A binding site that mixes exposed hydrocarbon with charged groups poses a double problem: a binder has to cover the nonpolar surface without leaving charges stripped of water and unpaired. The site here, largely helical and rich in leucine and arginine, belonged to a bacterial endoribonuclease L-PSP/chorismate mutase-like domain-containing protein. The binder was a nanobody of 122 residues.

Target sequence: MAGHVPIYLGLVGRDLSVREGYDAARAACLSGLAAARVYLGSLDRIRAIAKLAVSLATPADFQEHPKVADGASELLLNLFGADLVPPRIVLGVSSIPLGMPVEVELVFEIEA

Starting nanobody: AVQLQASGGGFVQPGGSLRLSCAASGFTFSIFLMGWFRQAPGKEREFVSAIEPSGGSTYYADSVKGRFTISRDNSKNTVYLQMNSLRAEDTATYYCAAIGKDERPNKPTDYWGQGTQVTVSS

Structure prediction before any mutation:
Amino acid sequence: MAGHVPIYLGLVGRDLSVREGYDAARAACLSGLAAARVYLGSLDRIRAIAKLAVSLATPADFQEHPKVADGASELLLNLFGADLVPPRIVLGVSSIPLGMPVEVELVFEIEA
Amino acid sequence: AVQLQASGGGFVQPGGSLRLSCAASGFTFSIFLMGWFRQAPGKEREFVSAIEPSGGSTYYADSVKGRFTISRDNSKNTVYLQMNSLRAEDTATYYCAAIGKDERPNKPTDYWGQGTQVTVSS
């Protein structure tokens, strides 16, 4: 839970606006970077970010998934520039643990 | 040479306040995300707070939200952590950190400072 913003709970498009979903995705991406930094001791061993996966808890009729995922992509763009923004997968799901609206997974390519 | 020099730690009574500072040199401060992490003895290092580059958002761990405020002054290459309503559980070594990229090569990069000790005790 460290690094997630706790005010973001529920479904994007029902309990949260698209903008609140965007903000939650951005915070989740930051949390992923912070976790990687803590786990690895530094980001210096990272050669590339190979994949960004963004899962959104949404009602079935929600259709603005890319705008929400842009929160994560734009954080990476702002920090690392266009050449390091990974390809992404964005999916709507019925629920995420702990009532979270967004989950972000980052896959890193590591140098030896 | 990159340096992140954290300062402002010390002994404080519960309910007290401290302001940590981290002065940065050797990299383009204004384009890096700055943050604070902490580690108590025998515990894992944990995230405390972060602030995005110029005009960016701030982030806080649940345990400090409402009590701590992160800010940055890009003209002084310094990030701050104002810690109010301090509790014994806030006792830790506090580390400042920077995340961004080198302009060459174009890859993720991070920097860590040496820590400053905060002790909250009656």

All structures and binding outcomes below were computed, not measured. Numbering is sequential along each chain and follows no antibody scheme. Each candidate carried mutations made in the best nanobody so far, the incumbent, and was compared with it. The first incumbent, the starting design, had no reliably modelled position on the target.

G100N, in CDR3, was predicted to destabilize the complex. Asparagine adds a polar side chain and limits the backbone freedom of glycine, but neither design could be placed with confidence, so no contact explained the loss.

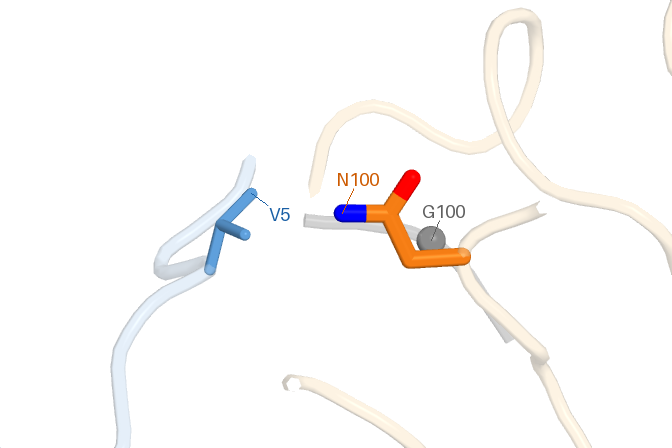
G100N near target V5, with the old binder laid onto the new pose, the old side chain gray, the new one orange and the target blue. The close-ups each come from a single predicted structure, whose polar contacts are dashed; only those that persist from model to model count as bonds in the text.

With E52L, in CDR2, binding was expected to be poorer. A carboxylate gave way to hydrocarbon of similar size. The charge may have been useful, although the pose remained too uncertain to show a partner.

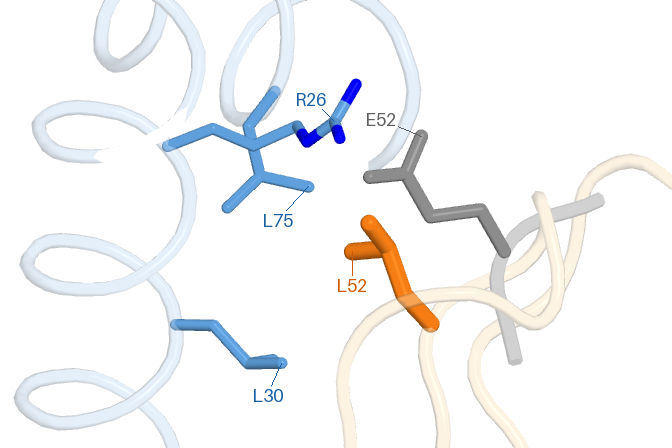
E52L beside target R26, L30 and L75.

The N106R form, altered in CDR3, gripped the target about as tightly in the model. The longer, positive side chain brought no dependable pose, and the starting design remained the incumbent.

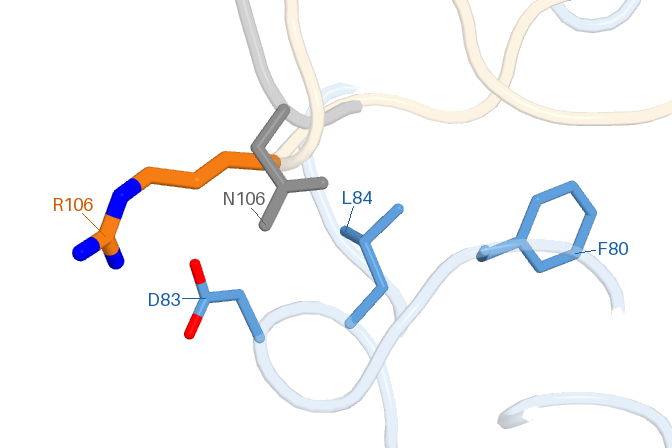
N106R beside target F80, D83 and L84.

For I31T/K107R, the model expected binding to rise. The complex now had a defined pose, in which binder R107, in CDR3, formed a salt bridge with E111 in a target loop. Binder T31, in CDR1, made no consistent contact. Arginine's flat guanidinium group pairs well with a carboxylate, which suggested a cause, but neither mutation was tested alone. Both were carried forward in the new incumbent.

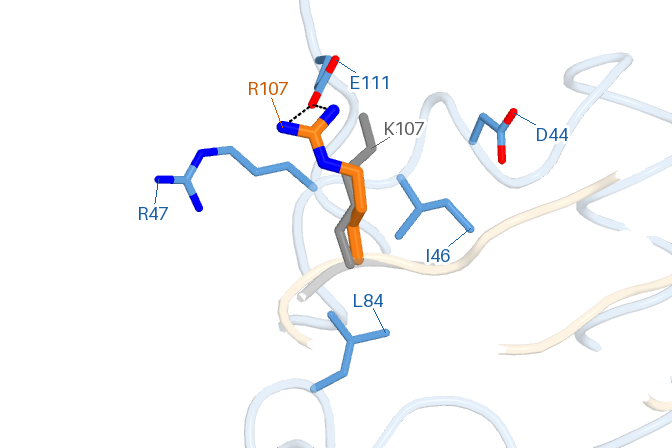
K107R among target D44, R47 and E111.

Predicted binding of E52L/K101Y was far weaker than the incumbent's. Binder E52 had formed a salt bridge with target R26 and rested against L75. In CDR3, K101 had shared a backbone hydrogen bond with target L79 and leaned on F80. The candidate could no longer be placed reliably. Leucine cannot form a salt bridge, a plausible reason for its earlier loss too, but the tyrosine's share was unresolved.

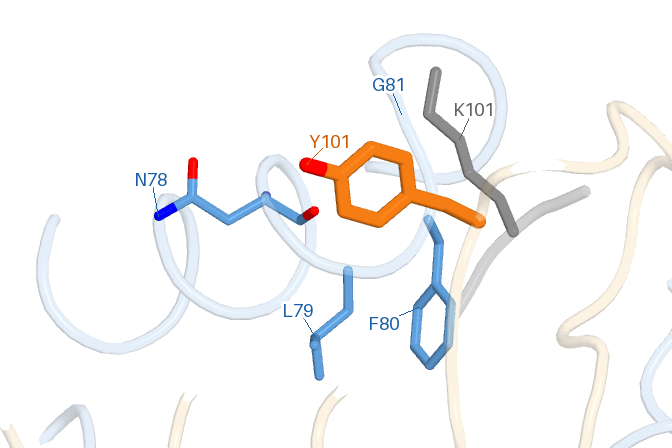
K101Y laid onto the earlier design's pose, near target L79, F80 and G81.

All told, Y59L bound more weakly in the model. The CDR2 tyrosine had lain across helical target residues A27 and L30, whereas leucine met L30 and S31. A broad ring probably covered the shallow surface over the alanine better than a branched chain could.

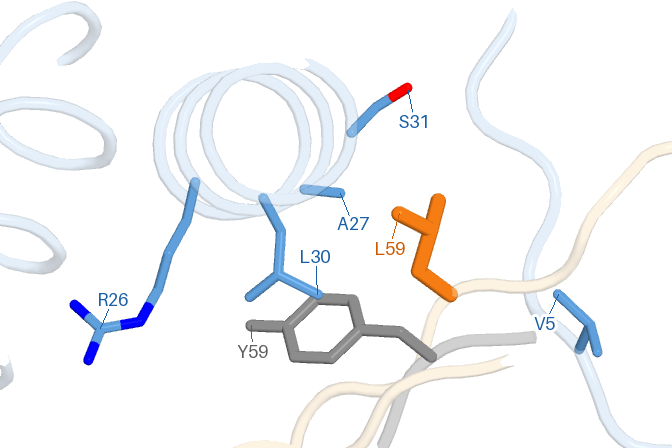
Y59L against target A27, L30 and S31.

T109K left the computed stability of the complex about unchanged. The CDR3 threonine had only grazed target D44, while lysine lay against it and formed a salt bridge. However, binder D110 came close to the like charge of target D44, and binder K101 lost its backbone hydrogen bond to target L79. These costs may have cancelled the gain, and the mutation was not kept.

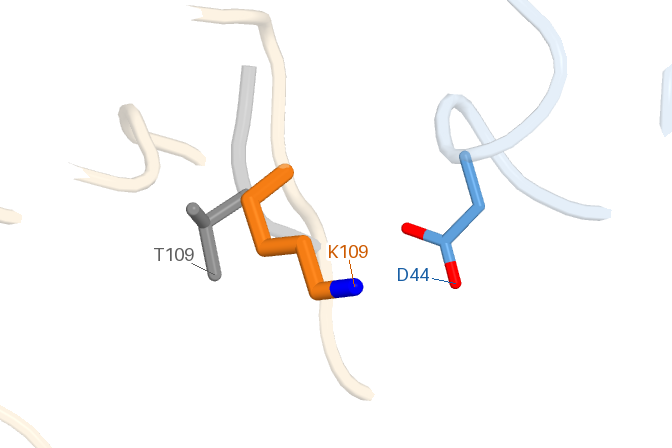
T109K beside target D44.

With A50W, predicted binding was far better. Alanine, in CDR2, had scarcely reached target L30. Tryptophan covered helical target residues L30 and A34 and hydrogen bonded to the L30 backbone. Elsewhere, binder F37 gained contact with target A34, while binder D110 lost a backbone hydrogen bond to target D44. The indole apparently filled vacant space, supplying both nonpolar surface and a hydrogen bond donor. This candidate became the incumbent.

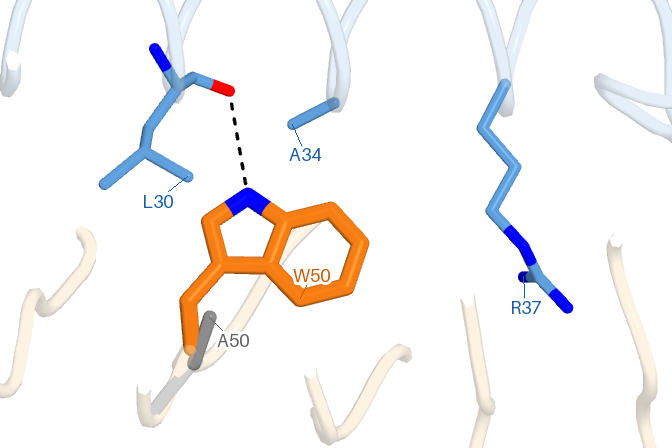
A50W against target L30, A34 and R37.

On this background, the N106R form was modelled as gripping more tightly. Asparagine had rested on target D83, whereas arginine only brushed target R47 and L84, and binder E52 gained contact with target L30. These contacts did not clearly explain the gain. Since the same mutation had earlier been neutral, its value seemed to depend on the surrounding interface. It joined I31T, A50W and K107R in the incumbent.

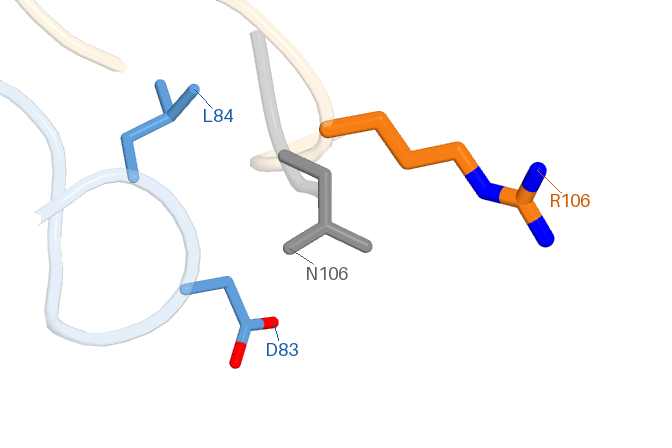
N106R beside target D83 and L84.

For the reversion W50A, the model expected binding to fall sharply. The indole's hydrogen bond and its cover over target L30 and A34 disappeared. Binder E52 also lost its packing against target R26 and L30, and binder D110 approached the negative charge of target D44. The exchange thus favored tryptophan in both directions.

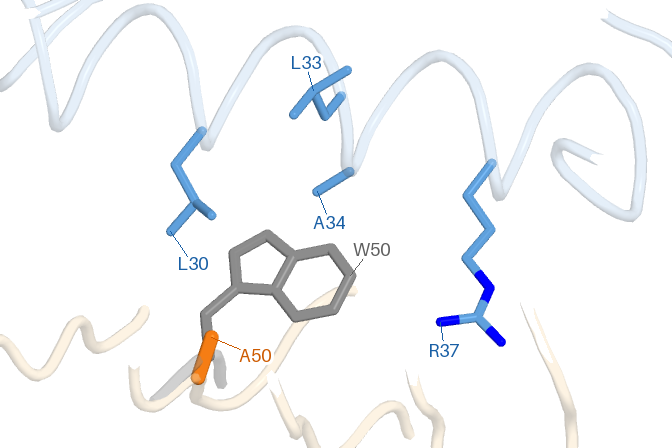
W50A facing target L30, L33, A34 and R37.

Computed binding of G100I was much weaker than the incumbent's. Glycine had lain just within reach of target L79 and F80, and with isoleucine no trustworthy pose emerged. Polar asparagine and nonpolar isoleucine had now both lost here, suggesting that the loop needed glycine's small size or unusual backbone angles.

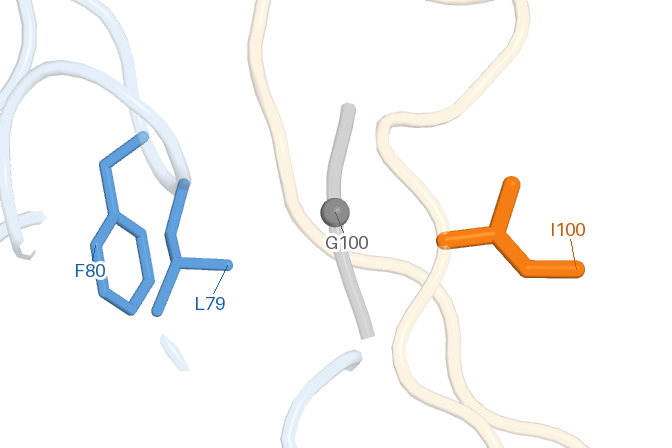
G100I near target L79 and F80.

Taken together, I99L/R107K gave far weaker predicted binding. In CDR3, L99 still met target L43 and F80, and K107 kept the salt bridge to target E111 while adding contact with R47. Nearby, however, binder P108 lost contact with target L43, and binder D110 with target S42. Conservative exchanges can preserve chemistry yet alter a loop's fit, which may have happened here. Neither mutation could be blamed individually.

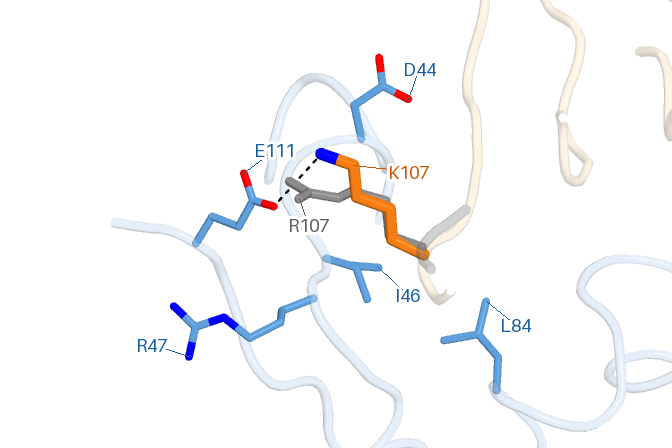
R107K among target D44, R47 and E111.

P108L destabilized the modelled complex. This CDR3 proline had nestled among target L43, I46, F80 and L84. Leucine kept the others but lost L43, and a backbone hydrogen bond gained between binder D110 and target D44 did not compensate. Proline's compact ring, which also restrains the backbone, probably suited this hydrophobic cluster better.

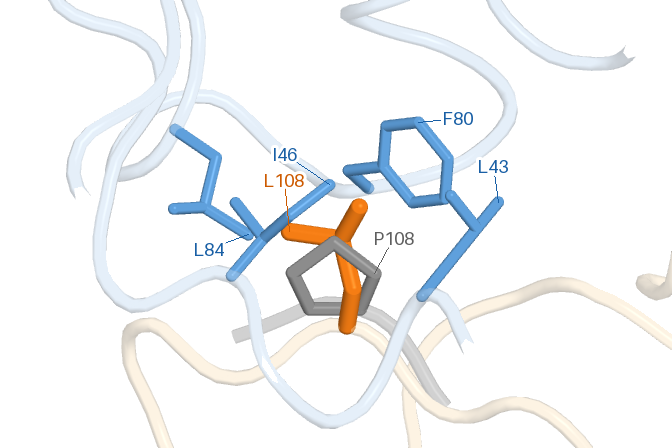
P108L among target L43, I46, F80 and L84.

With K101V, binding was expected to be far poorer. Valine retained contact with target F80 and reached L84, but lost G81 and the backbone hydrogen bond to L79. Contacts also rearranged around binder W50, E52 and I99, with the last exchanging target L43 for R37. A side chain can influence a bond made by the backbone, and valine's branching next to the main chain may have disfavored the required geometry.

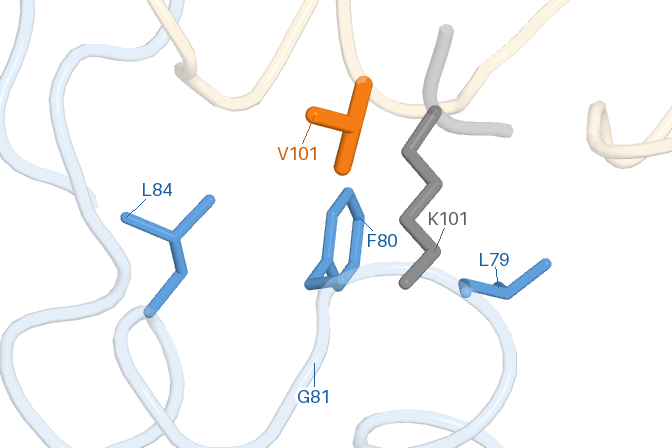
K101V beside target L79, F80, G81 and L84.

The W50A/P108L form had a far looser predicted grip. It removed both the indole on target L30 and A34 and the proline among target L43, I46, F80 and L84, leaving no reliable pose. Each mutation had already lost alone, and neither rescued the other.

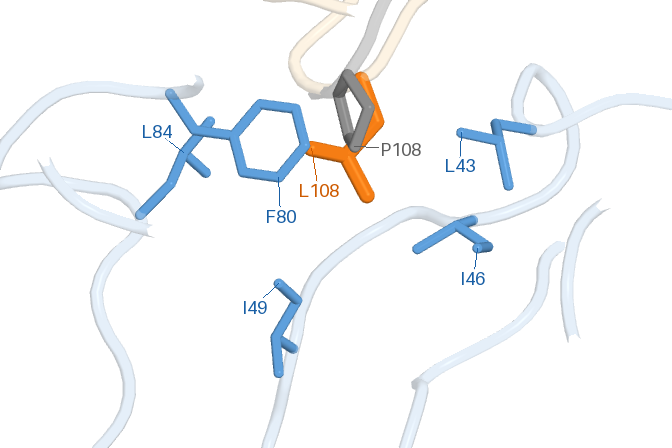
P108L with target L43, I46, I49, F80 and L84.

For L33N/R107K, the model expected a steep fall in binding. Binder L33, in CDR1, had spanned target L30 and L79, whereas asparagine merely skimmed N78 and L79. Binder K107 kept the bridge to target E111 and added a hydrogen bond to the D44 backbone. The whole pose shifted: framework F37 left target R37 and V38, and framework F47 moved from target A34 to A27 and L30. Losing a nonpolar anchor could explain this, although the two mutations were not separated.

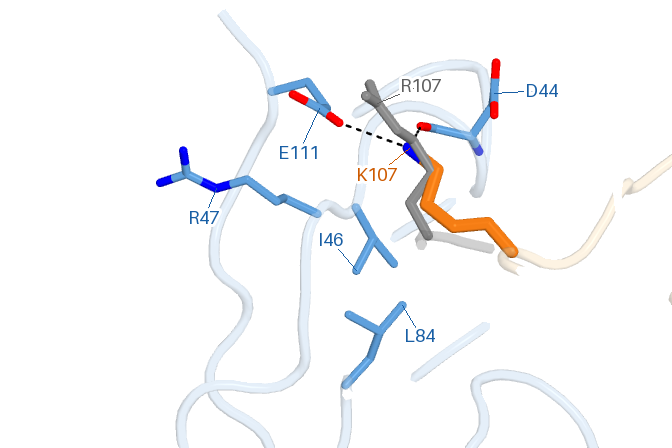
R107K with target D44, I46, R47 and E111.

Predicted binding of L33R was far below the incumbent's, and its placement was uncertain. A charged side chain replaced the leucine that had touched target L30 and L79. Burying a charge against hydrocarbon is costly, and a need for a nonpolar residue here would also fit the asparagine candidate.

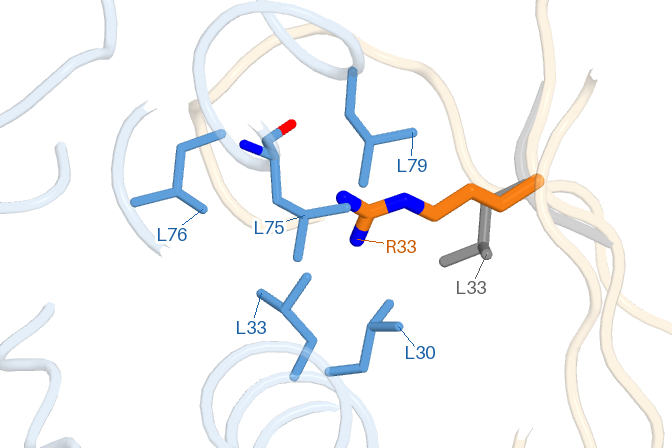
L33R laid onto the earlier design's pose, near target L30, L75 and L79.

Overall, P108F bound far more weakly in the model. Phenylalanine kept target I46 and F80 but traded L43 and L84 for R47, A48 and I49. Binder R107 lost its salt bridge to target E111, and binder E52 its contact with target L30. As with leucine, added hydrophobic bulk seemed a poor substitute for proline's shape.

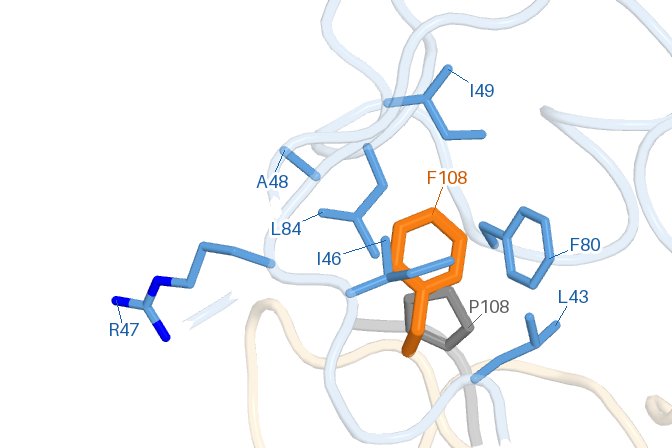
P108F among target I46, R47, A48, I49 and F80.

E52W was predicted to destabilize the complex greatly. Tryptophan still lay against target R26 and also reached L75, N78 and L79, but gave up L30 and the salt bridge to R26. Together with E52L, this suggested that the negative charge was worth more here than extra nonpolar surface.

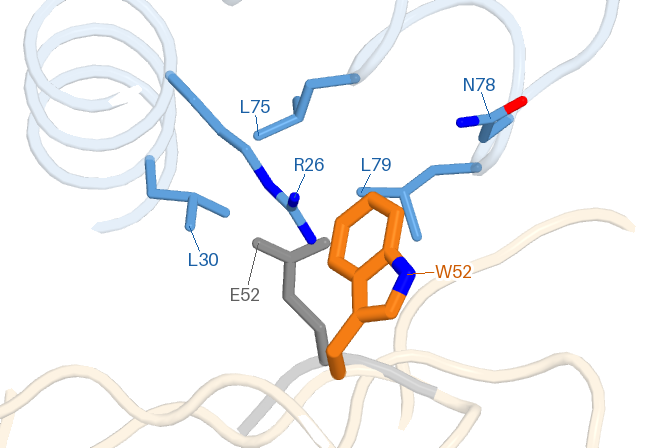
E52W beside target R26, L30, L75 and L79.

The best design overall was therefore I31T/A50W/N106R/K107R, which had a confidently modelled interface and was predicted to bind far better than the start.

Final nanobody: AVQLQASGGGFVQPGGSLRLSCAASGFTFSTFLMGWFRQAPGKEREFVSWIEPSGGSTYYADSVKGRFTISRDNSKNTVYLQMNSLRAEDTATYYCAAIGKDERPRRPTDYWGQGTQVTVSS

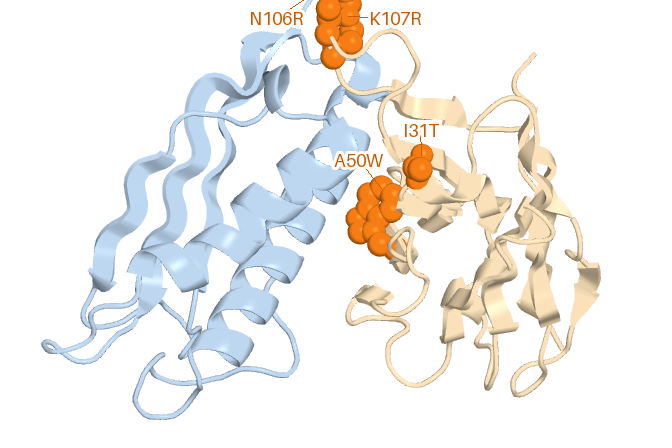
The final complex, with the target pale blue, the binder pale orange and the side chains of I31T/A50W/N106R/K107R as orange spheres.

The predictions favored closely fitted nonpolar side chains supported by paired charges. Against the target helix bearing A27, L30 and A34, they favored tryptophan at binder position 50 and tyrosine at 59, with leucine at 33 spanning target L30 and L79. In CDR3, they favored a compact proline at 108, which shared target L43 and F80 with binder I99, along with glycine at 100 and a lysine at 101 whose backbone could reach target L79. The preferred design paired binder E52, R107 and D110 with target R26, E111 and R37, respectively, although only position 52 was tested alone. Arginine at binder position 106 helped only in the improved background.

The predictions disfavored shrinking binder W50, placing a positive charge at 33, replacing the acid at 52 with a hydrophobic residue, putting valine at 101, or adding bulk at 100 or 108. An extra salt bridge from position 109 brought no predicted benefit, a reminder that each new contact had to be weighed against those it disturbed.